# Refining a nanobody against a glutaredoxin domain protein

The starting design was a 116-residue nanobody, modelled against a glutaredoxin domain-containing protein from Flavobacteriales.

Target sequence: MKYELYVGENCHDCKKVCRTIVEMRLDIPVKNIDKGEIPPIDLFIFPALITTDGDLKAYGMDIVHFLKDQRNKAPRLSIFHRLMNFVREHC

Starting nanobody: QVQLQESGGGLVQPGGSLRLSCAASGDISRYSLLGWYRQSPGKQRELVATISKKGFIYHVYSVKGRFTISRENAKNAWYLQMNSLKPEDTGVYYCHAQKTRTVQSWGQGTQVTVSS

Folding the sequences together gives this model.
Amino acid sequence: MKYELYVGENCHDCKKVCRTIVEMRLDIPVKNIDKGEIPPIDLFIFPALITTDGDLKAYGMDIVHFLKDQRNKAPRLSIFHRLMNFVREHC
Amino acid sequence: QVQLQESGGGLVQPGGSLRLSCAASGDISRYSLLGWYRQSPGKQRELVATISKKGFIYHVYSVKGRFTISRENAKNAWYLQMNSLKPEDTGVYYCHAQKTRTVQSWGQGTQVTVSS
Repeated sequence: MKYELYVGENCHDCKKVCRTIVEMRLDIPVKNIDKGEIPPIDLFIFPALITTDGDLKAYGMDIVHFLKDQRNKAPRLSIFHRLMNFVREHC
Repeated sequence: QVQLQESGGGLVQPGGSLRLSCAASGDISRYSLLGWYRQSPGKQRELVATISKKGFIYHVYSVKGRFTISRENAKNAWYLQMNSLKPEDTGVYYCHAQKTRTVQSWGQGTQVTVSS
């Protein structure tokens, strides 16, 4: 199952969820609709976690609960440096 | 813009059920997203459930398994069936309809109180 995270500009929950993704070492691309990314379905609530087939899984901080239920945990090695750069550039 | 009116709120004991209805003044079949939100005093309005034009349904974690959103385009209405109610579900419930990114409508709210 492959996921994508859709975010918008000036979105505090988006930054929190992006941080969780990096801390859990999950391979989830982050796409910003305010930077021209086009989601496969109409989205009005952010952040949104969607499968590549367009199946909505969760909105907002519920995404954290959903990802933890998939029982994926990120190892913490070397994560601080990557987290700061990733959040700055993608969120 | 459609106008929205909620009904079905009230006082109920823990473990009880309520069914909220949202009636719209016009055609909702072309609205991209229909939803329910709730707000407790001193807190931000929070999402409860949505149903999209294509029929995708989302319930937030705290109500999953207890609440069910549904829609009835022929009646320009959608509903929230609320079962196994808890005191934490107390608040003003608003229906919401999103047509485009900038065109949306809100109801005026209906009070739901879950208390012994």

All structures and binding effects described here were computed by a prediction model, not measured in a laboratory. Residues are numbered sequentially along each chain, not by an antibody scheme.

The binder used its framework and all three complementarity-determining regions (CDRs). Its Ser32 and Leu33 (CDR1) and Gln98 and Arg101 (CDR3) gathered around Phe44 in a target loop, with Arg101 also forming a salt bridge to target Asp34. In CDR2, Tyr58 lay against target Leu56, Ala58 and Tyr59, hydrogen bonding to the Tyr59 backbone and to Asp62. From the framework, Leu47 met target Ile45 and Tyr59, while Val60 and Tyr61 reached the target helix bearing Asp62 and His65.

This was the first working design, meaning the best so far, on which substitutions were made and against which they were judged.

## Design 1: L33F/T100S/R101Y

The L33F/T100S/R101Y variant was predicted to lose affinity and was set aside. Leu33 had rested against target Phe44 and Ile45, while Thr100 in CDR3 only grazed Phe44. No reliable pose emerged, but phenylalanine may have crowded the loop, and tyrosine could not reproduce Arg101's salt bridge.

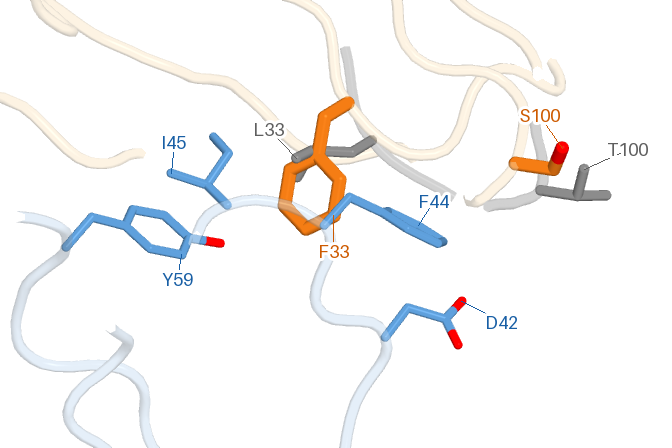
L33F and T100S near target Phe44 and Ile45, with old side chains gray, new ones orange and target residues blue. Only one of the repeated predictions is pictured each time, with dashes for its possible hydrogen bonds; the text goes by what most predictions agree on, which may be fewer bonds.

## Design 2: Y58W/Q98F/R101V

Taken as a whole, Y58W/Q98F/R101V was expected to bind far less tightly than the working design, which was retained. The variant could not be placed with confidence. Tryptophan lacks Tyr58's hydroxyl and valine lacks Arg101's charge, so lost polar contacts were plausible causes, as was extra bulk beside target Phe44.

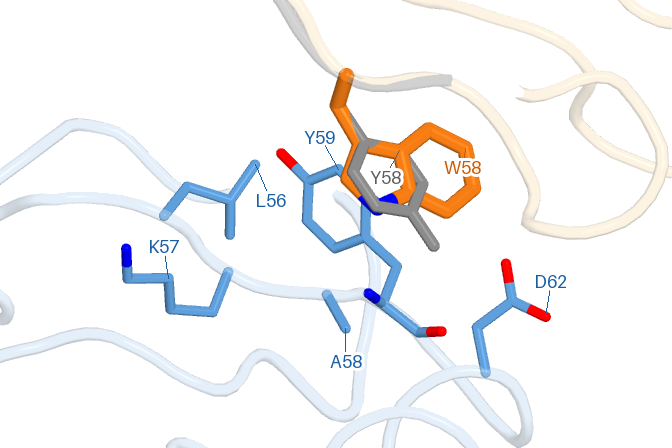
Y58W, laid onto the earlier pose, beside target Tyr59 and Asp62.

## Design 3: S32Y/Y58M/R101S

After S32Y/Y58M/R101S, predicted binding was much looser, and the variant was dropped. Its orientation was uncertain. Methionine offered neither Tyr58's ring nor its hydroxyl, serine had no charge for target Asp34, and position 32 grew considerably beside target Phe44. Any of these could have contributed.

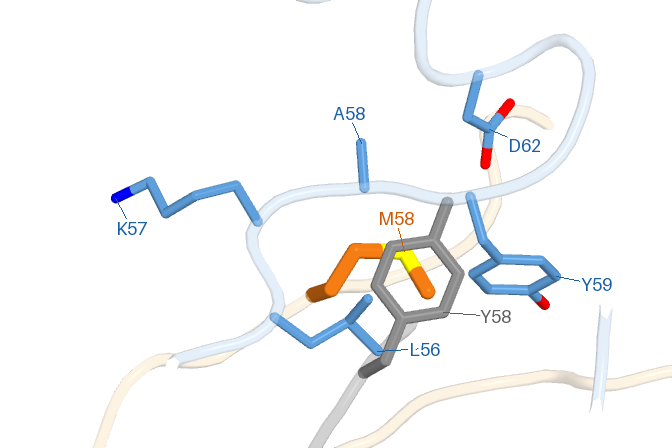
Y58M beside target Ala58, Tyr59 and Asp62.

## Design 4: S32N/F56K/T102S

The S32N/F56K/T102S variant gained predicted affinity and became the working design. In CDR2, Phe56 had only brushed target Ile41 and Gly54, whereas Lys56 formed a salt bridge with target Asp55. Asn32 met target Phe44 as serine had, and position 102 in CDR3 still made no lasting contact. The new charge pair was the likeliest explanation, although it was not tested alone.

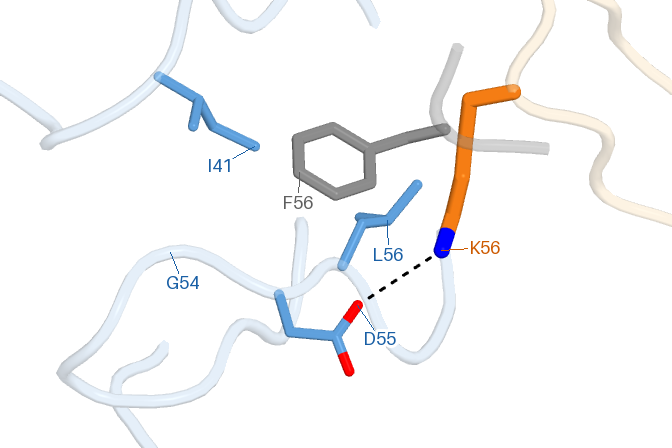
F56K near target Ile41, Gly54 and Asp55.

## Design 5: N32W/Y58I/T100Y

Together, N32W/Y58I/T100Y gave far weaker modelled binding than the working design and were discarded. No dependable pose was found. Large aromatic groups may have crowded target Phe44, and isoleucine's side chain could not hydrogen bond as Tyr58's could.

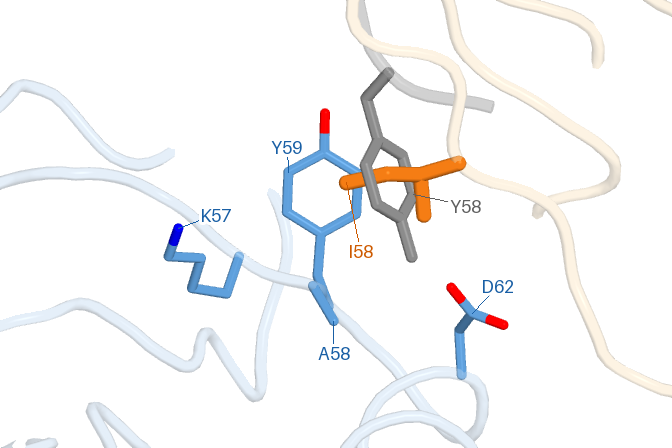
Y58I beside target Ala58, Tyr59 and Asp62.

## Design 6: Q98I

After Q98I, the binder was predicted to bind tighter, and the substitution was carried forward. Both glutamine and isoleucine lay against target Phe44, so no new partner explained the gain. A compact, nonpolar side chain may simply have suited the aromatic ring better.

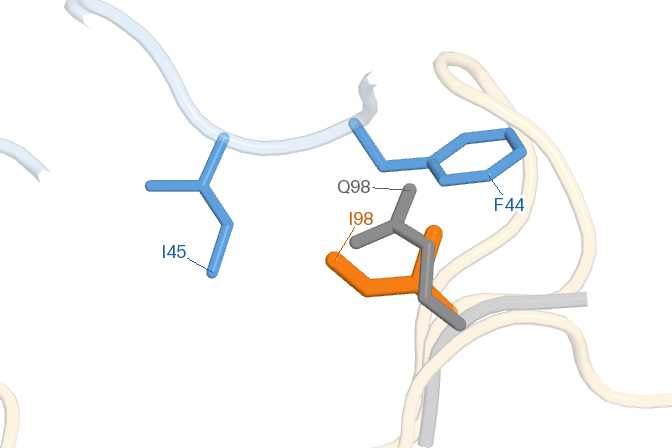
Q98I next to target Phe44 and Ile45.

## Design 7: N32M/T50L/Y58K

The N32M/T50L/Y58K variant lost much of its computed affinity and was not kept. Its placement was unresolved. Thr50 in CDR2 had lightly touched target Ile45 and Tyr59, where leucine might not have fitted. Lysine replaced Tyr58's well-packed ring with a flexible, charged chain, and methionine's effect beside target Phe44 could not be separated.

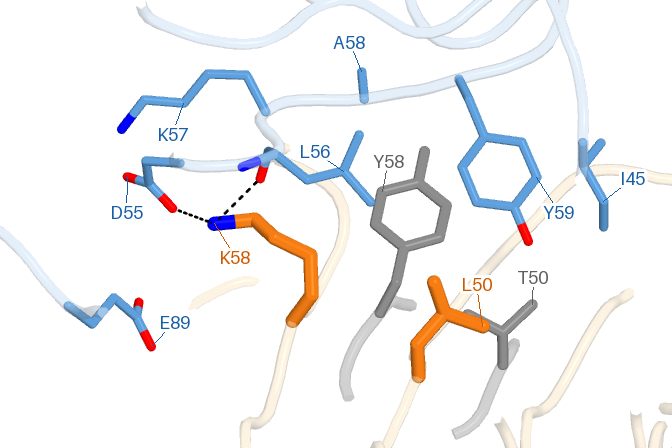
Y58K and T50L near target Ile45, Leu56 and Tyr59.

## Design 8: Y31F

Taken alone, Y31F was expected to bind about as tightly as the working design, so Tyr31 stayed. Neither residue at this CDR1 position contacted the target consistently, which probably explained why the hydroxyl mattered little.

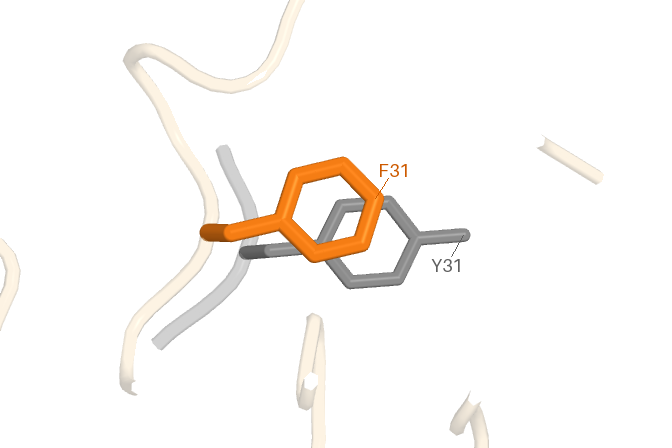
Y31F, with no target residue close enough to be drawn.

## Design 9: Y58V/I98L/R101L

After Y58V/I98L/R101L, modelled binding was far looser, and the working design stood. Arg101 had been touching target Ile33 and Phe46 while pairing with Asp34. No trustworthy pose remained, but nonpolar replacements could not supply that charge or Tyr58's hydroxyl. These losses seemed likelier causes than the modest reshaping at position 98.

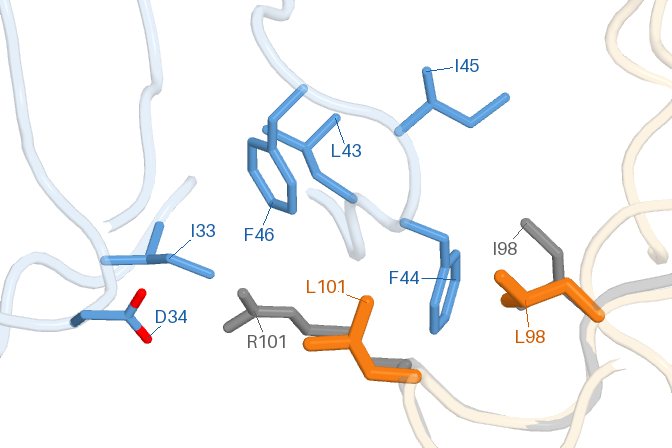
R101L and I98L, laid onto the earlier pose, near target Asp34, Phe44 and Phe46.

## Design 10: N32F/K56Y/I98S

The N32F/K56Y/I98S variant was predicted to suffer a large loss of affinity and was dropped. Even with Tyr58 and Arg101 intact, it found no convincing orientation. Serine offered target Phe44 less nonpolar surface, and Phe32 may have crowded it. Lys56's charge also disappeared, although it had only skimmed target Asp55 in this working design.

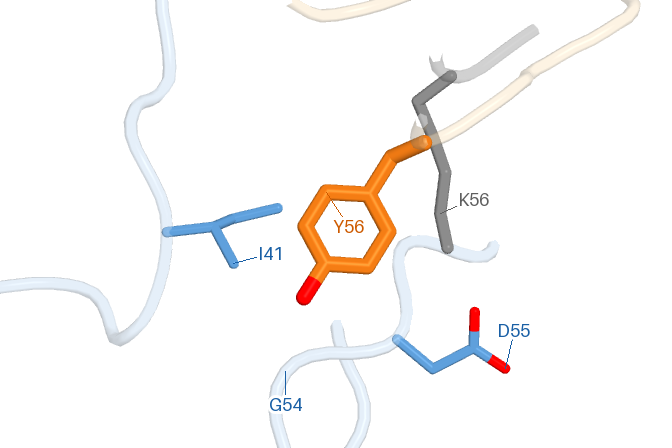
K56Y near target Ile41, Gly54 and Asp55.

## Design 11: L33I/T50D/Y58D

As a set, L33I/T50D/Y58D was expected to weaken binding greatly and was not adopted. The complex could not be modelled reliably. Isoleucine altered the shape facing target Ile45, while the aspartates would have brought negative charge to a largely nonpolar patch near target Asp62, probably a poor match.

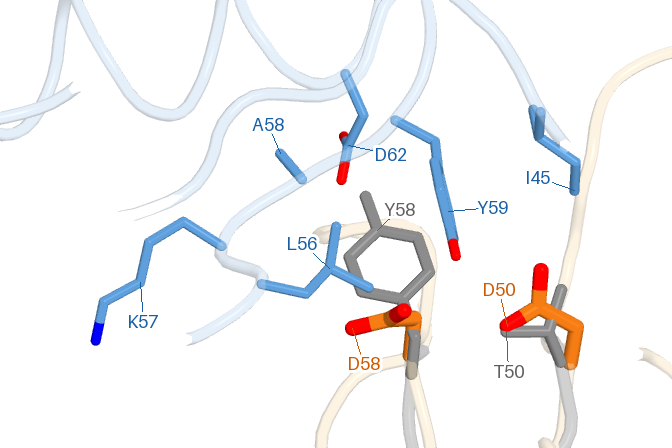
Y58D and T50D, laid onto the earlier pose, near target Ile45, Tyr59 and Asp62.

## Design 12: L33E/T50M/Y58F

After L33E/T50M/Y58F, computed binding was much weaker, leaving the working design unchanged. Glu33 met target Phe44 where Leu33 had met Ile45, and the binder's Met50 and Ile98 now leaned on Ile45. Phe58 kept target Ala58 and Tyr59 but lost Leu56 and the hydrogen bonds. The new packing apparently could not offset those losses and a carboxylate beside a nonpolar ring.

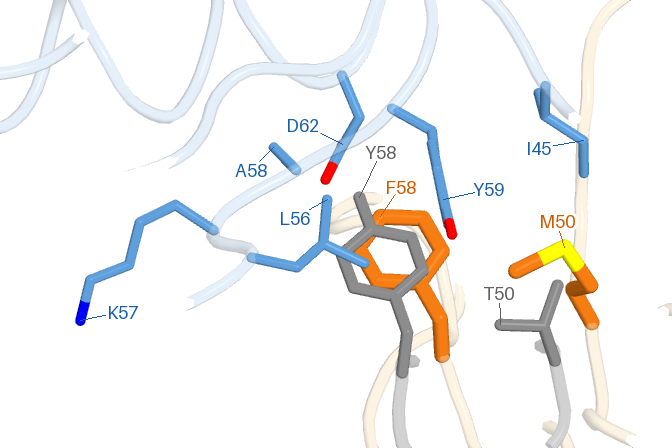
Y58F and T50M near target Ile45, Ala58 and Tyr59.

## Design 13: Y58F

The Y58F variant was predicted to lose affinity, so tyrosine stayed. Phenylalanine lay against target Ala58, Tyr59 and Asp62, but the Leu56 contact and the hydrogen bonds were gone. This isolated the value of the hydroxyl. The larger loss in design 12 suggested that L33E, T50M or both had done further harm.

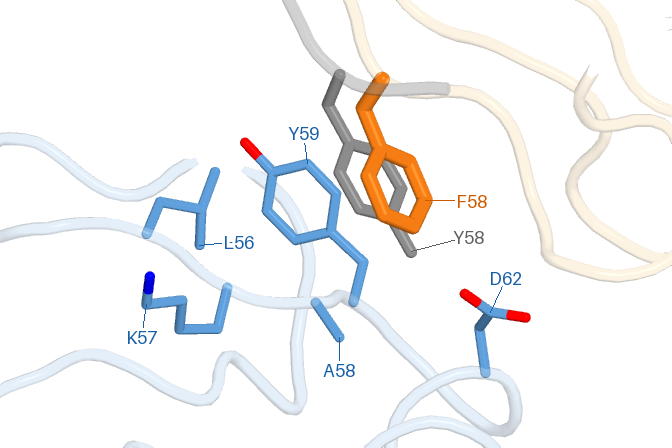
Y58F beside target Leu56, Tyr59 and Asp62.

## Design 14: N32K/I98Q/K99Y

Taken together, N32K/I98Q/K99Y gave tighter predicted binding and were carried forward. Lys32 kept the contact with target Phe44 and added a salt bridge to Asp42. The restored Gln98 still met Phe44, and position 99 in CDR3 had no steady partner before or after. Binder Leu33 regained Phe44, while Val60 left target Asp62. The salt bridge plausibly drove the gain, but nothing isolated it or showed that reversing Q98I helped.

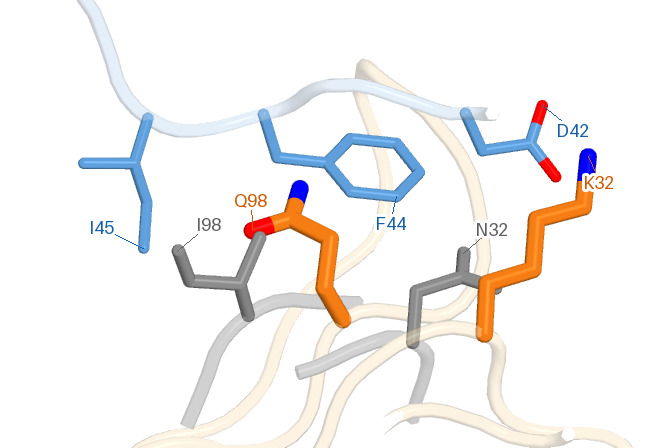
N32K and I98Q near target Asp42, Phe44 and Ile45.

## Design 15: K32E/L33V/T100R

After K32E/L33V/T100R, the binder was expected to bind far more loosely, and the substitutions were discarded. Glu32 still touched target Phe44 but lost Asp42, which would probably repel it. The shorter Val33 and framework Leu47 both lost target Ile45, and Arg100 found no steady partner. A new hydrogen bond from Gln98 to the target Phe44 backbone and Val60's return to target Asp62 evidently did not compensate.

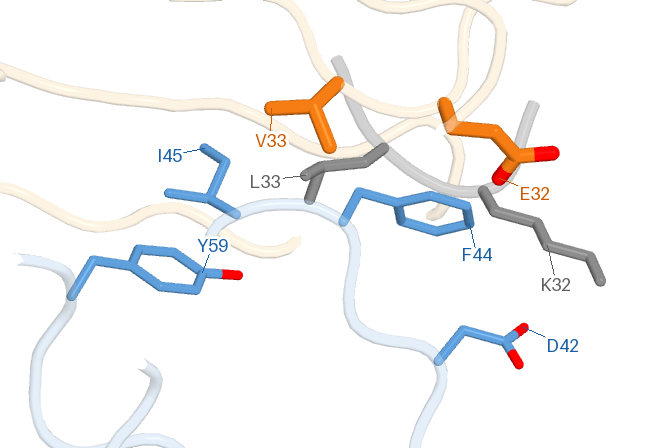
L33V and K32E near target Asp42, Phe44 and Ile45.

## Design 16: K32H/Y58D/R101K

The K32H/Y58D/R101K variant fell sharply in predicted affinity and was set aside. With no credible pose, the causes could only be inferred. Mostly neutral histidine would pair poorly with target Asp42, Asp58 might repel target Asp62, and Lys101 kept arginine's charge with less reach toward target Asp34.

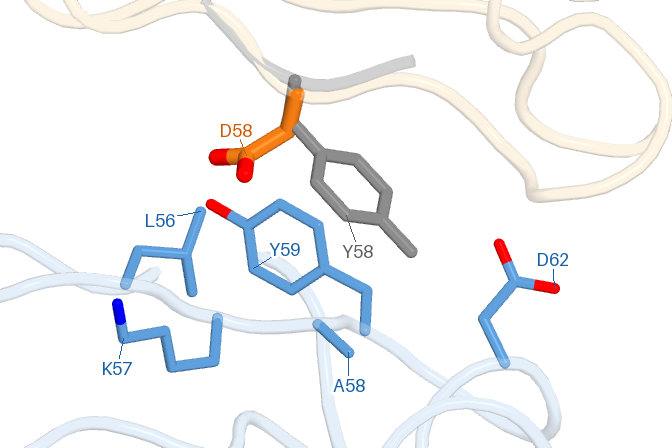
Y58D, laid onto the earlier pose, beside target Tyr59 and Asp62.

## The resulting nanobody

Design 14 was the best overall, with a confidently modelled interface and far better predicted binding than the start. It carried S32K/F56K/K99Y/T102S relative to the starting design.

Final sequence: QVQLQESGGGLVQPGGSLRLSCAASGDISRYKLLGWYRQSPGKQRELVATISKKGKIYHVYSVKGRFTISRENAKNAWYLQMNSLKPEDTGVYYCHAQYTRSVQSWGQGTQVTVSS

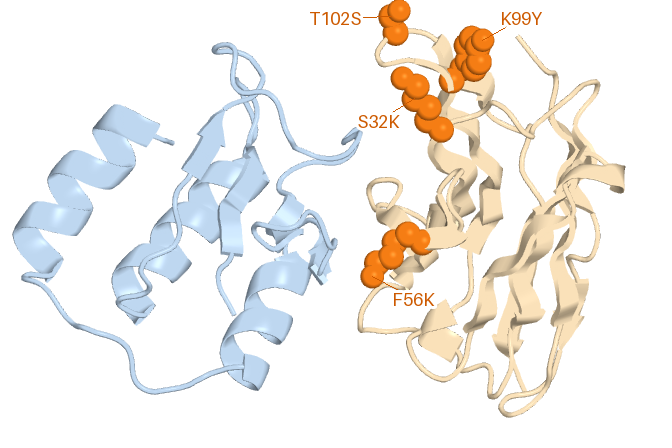
The whole final complex, with the target pale blue, the binder pale orange and side chains that differ from the start as orange spheres.

## What this target wants from a binder

The predictions favored tyrosine at binder position 58, with its ring against the target strand and hydrogen bonds to the Tyr59 backbone and Asp62. Every design replacing it fared worse, although only phenylalanine was tested alone.

They also favored nonpolar packing bordered by positive charge. Binder Leu33 and Leu47 covered target Phe44, Ile45 and Tyr59, while binder Tyr61 met the helix. Position 98 accommodated glutamine against Phe44, though isoleucine did better in the direct comparison. Binder Lys32, Lys56 and Arg101 paired with target Asp42, Asp55 and Asp34, respectively.

Beyond losing Tyr58, the predictions argued against acidic residues at binder positions 32, 33 and 50, bulky aromatics at 32, and replacing Leu33 or Arg101. These warnings and the support for each salt bridge came from combined substitutions, making them less certain than the case for Tyr58's hydroxyl.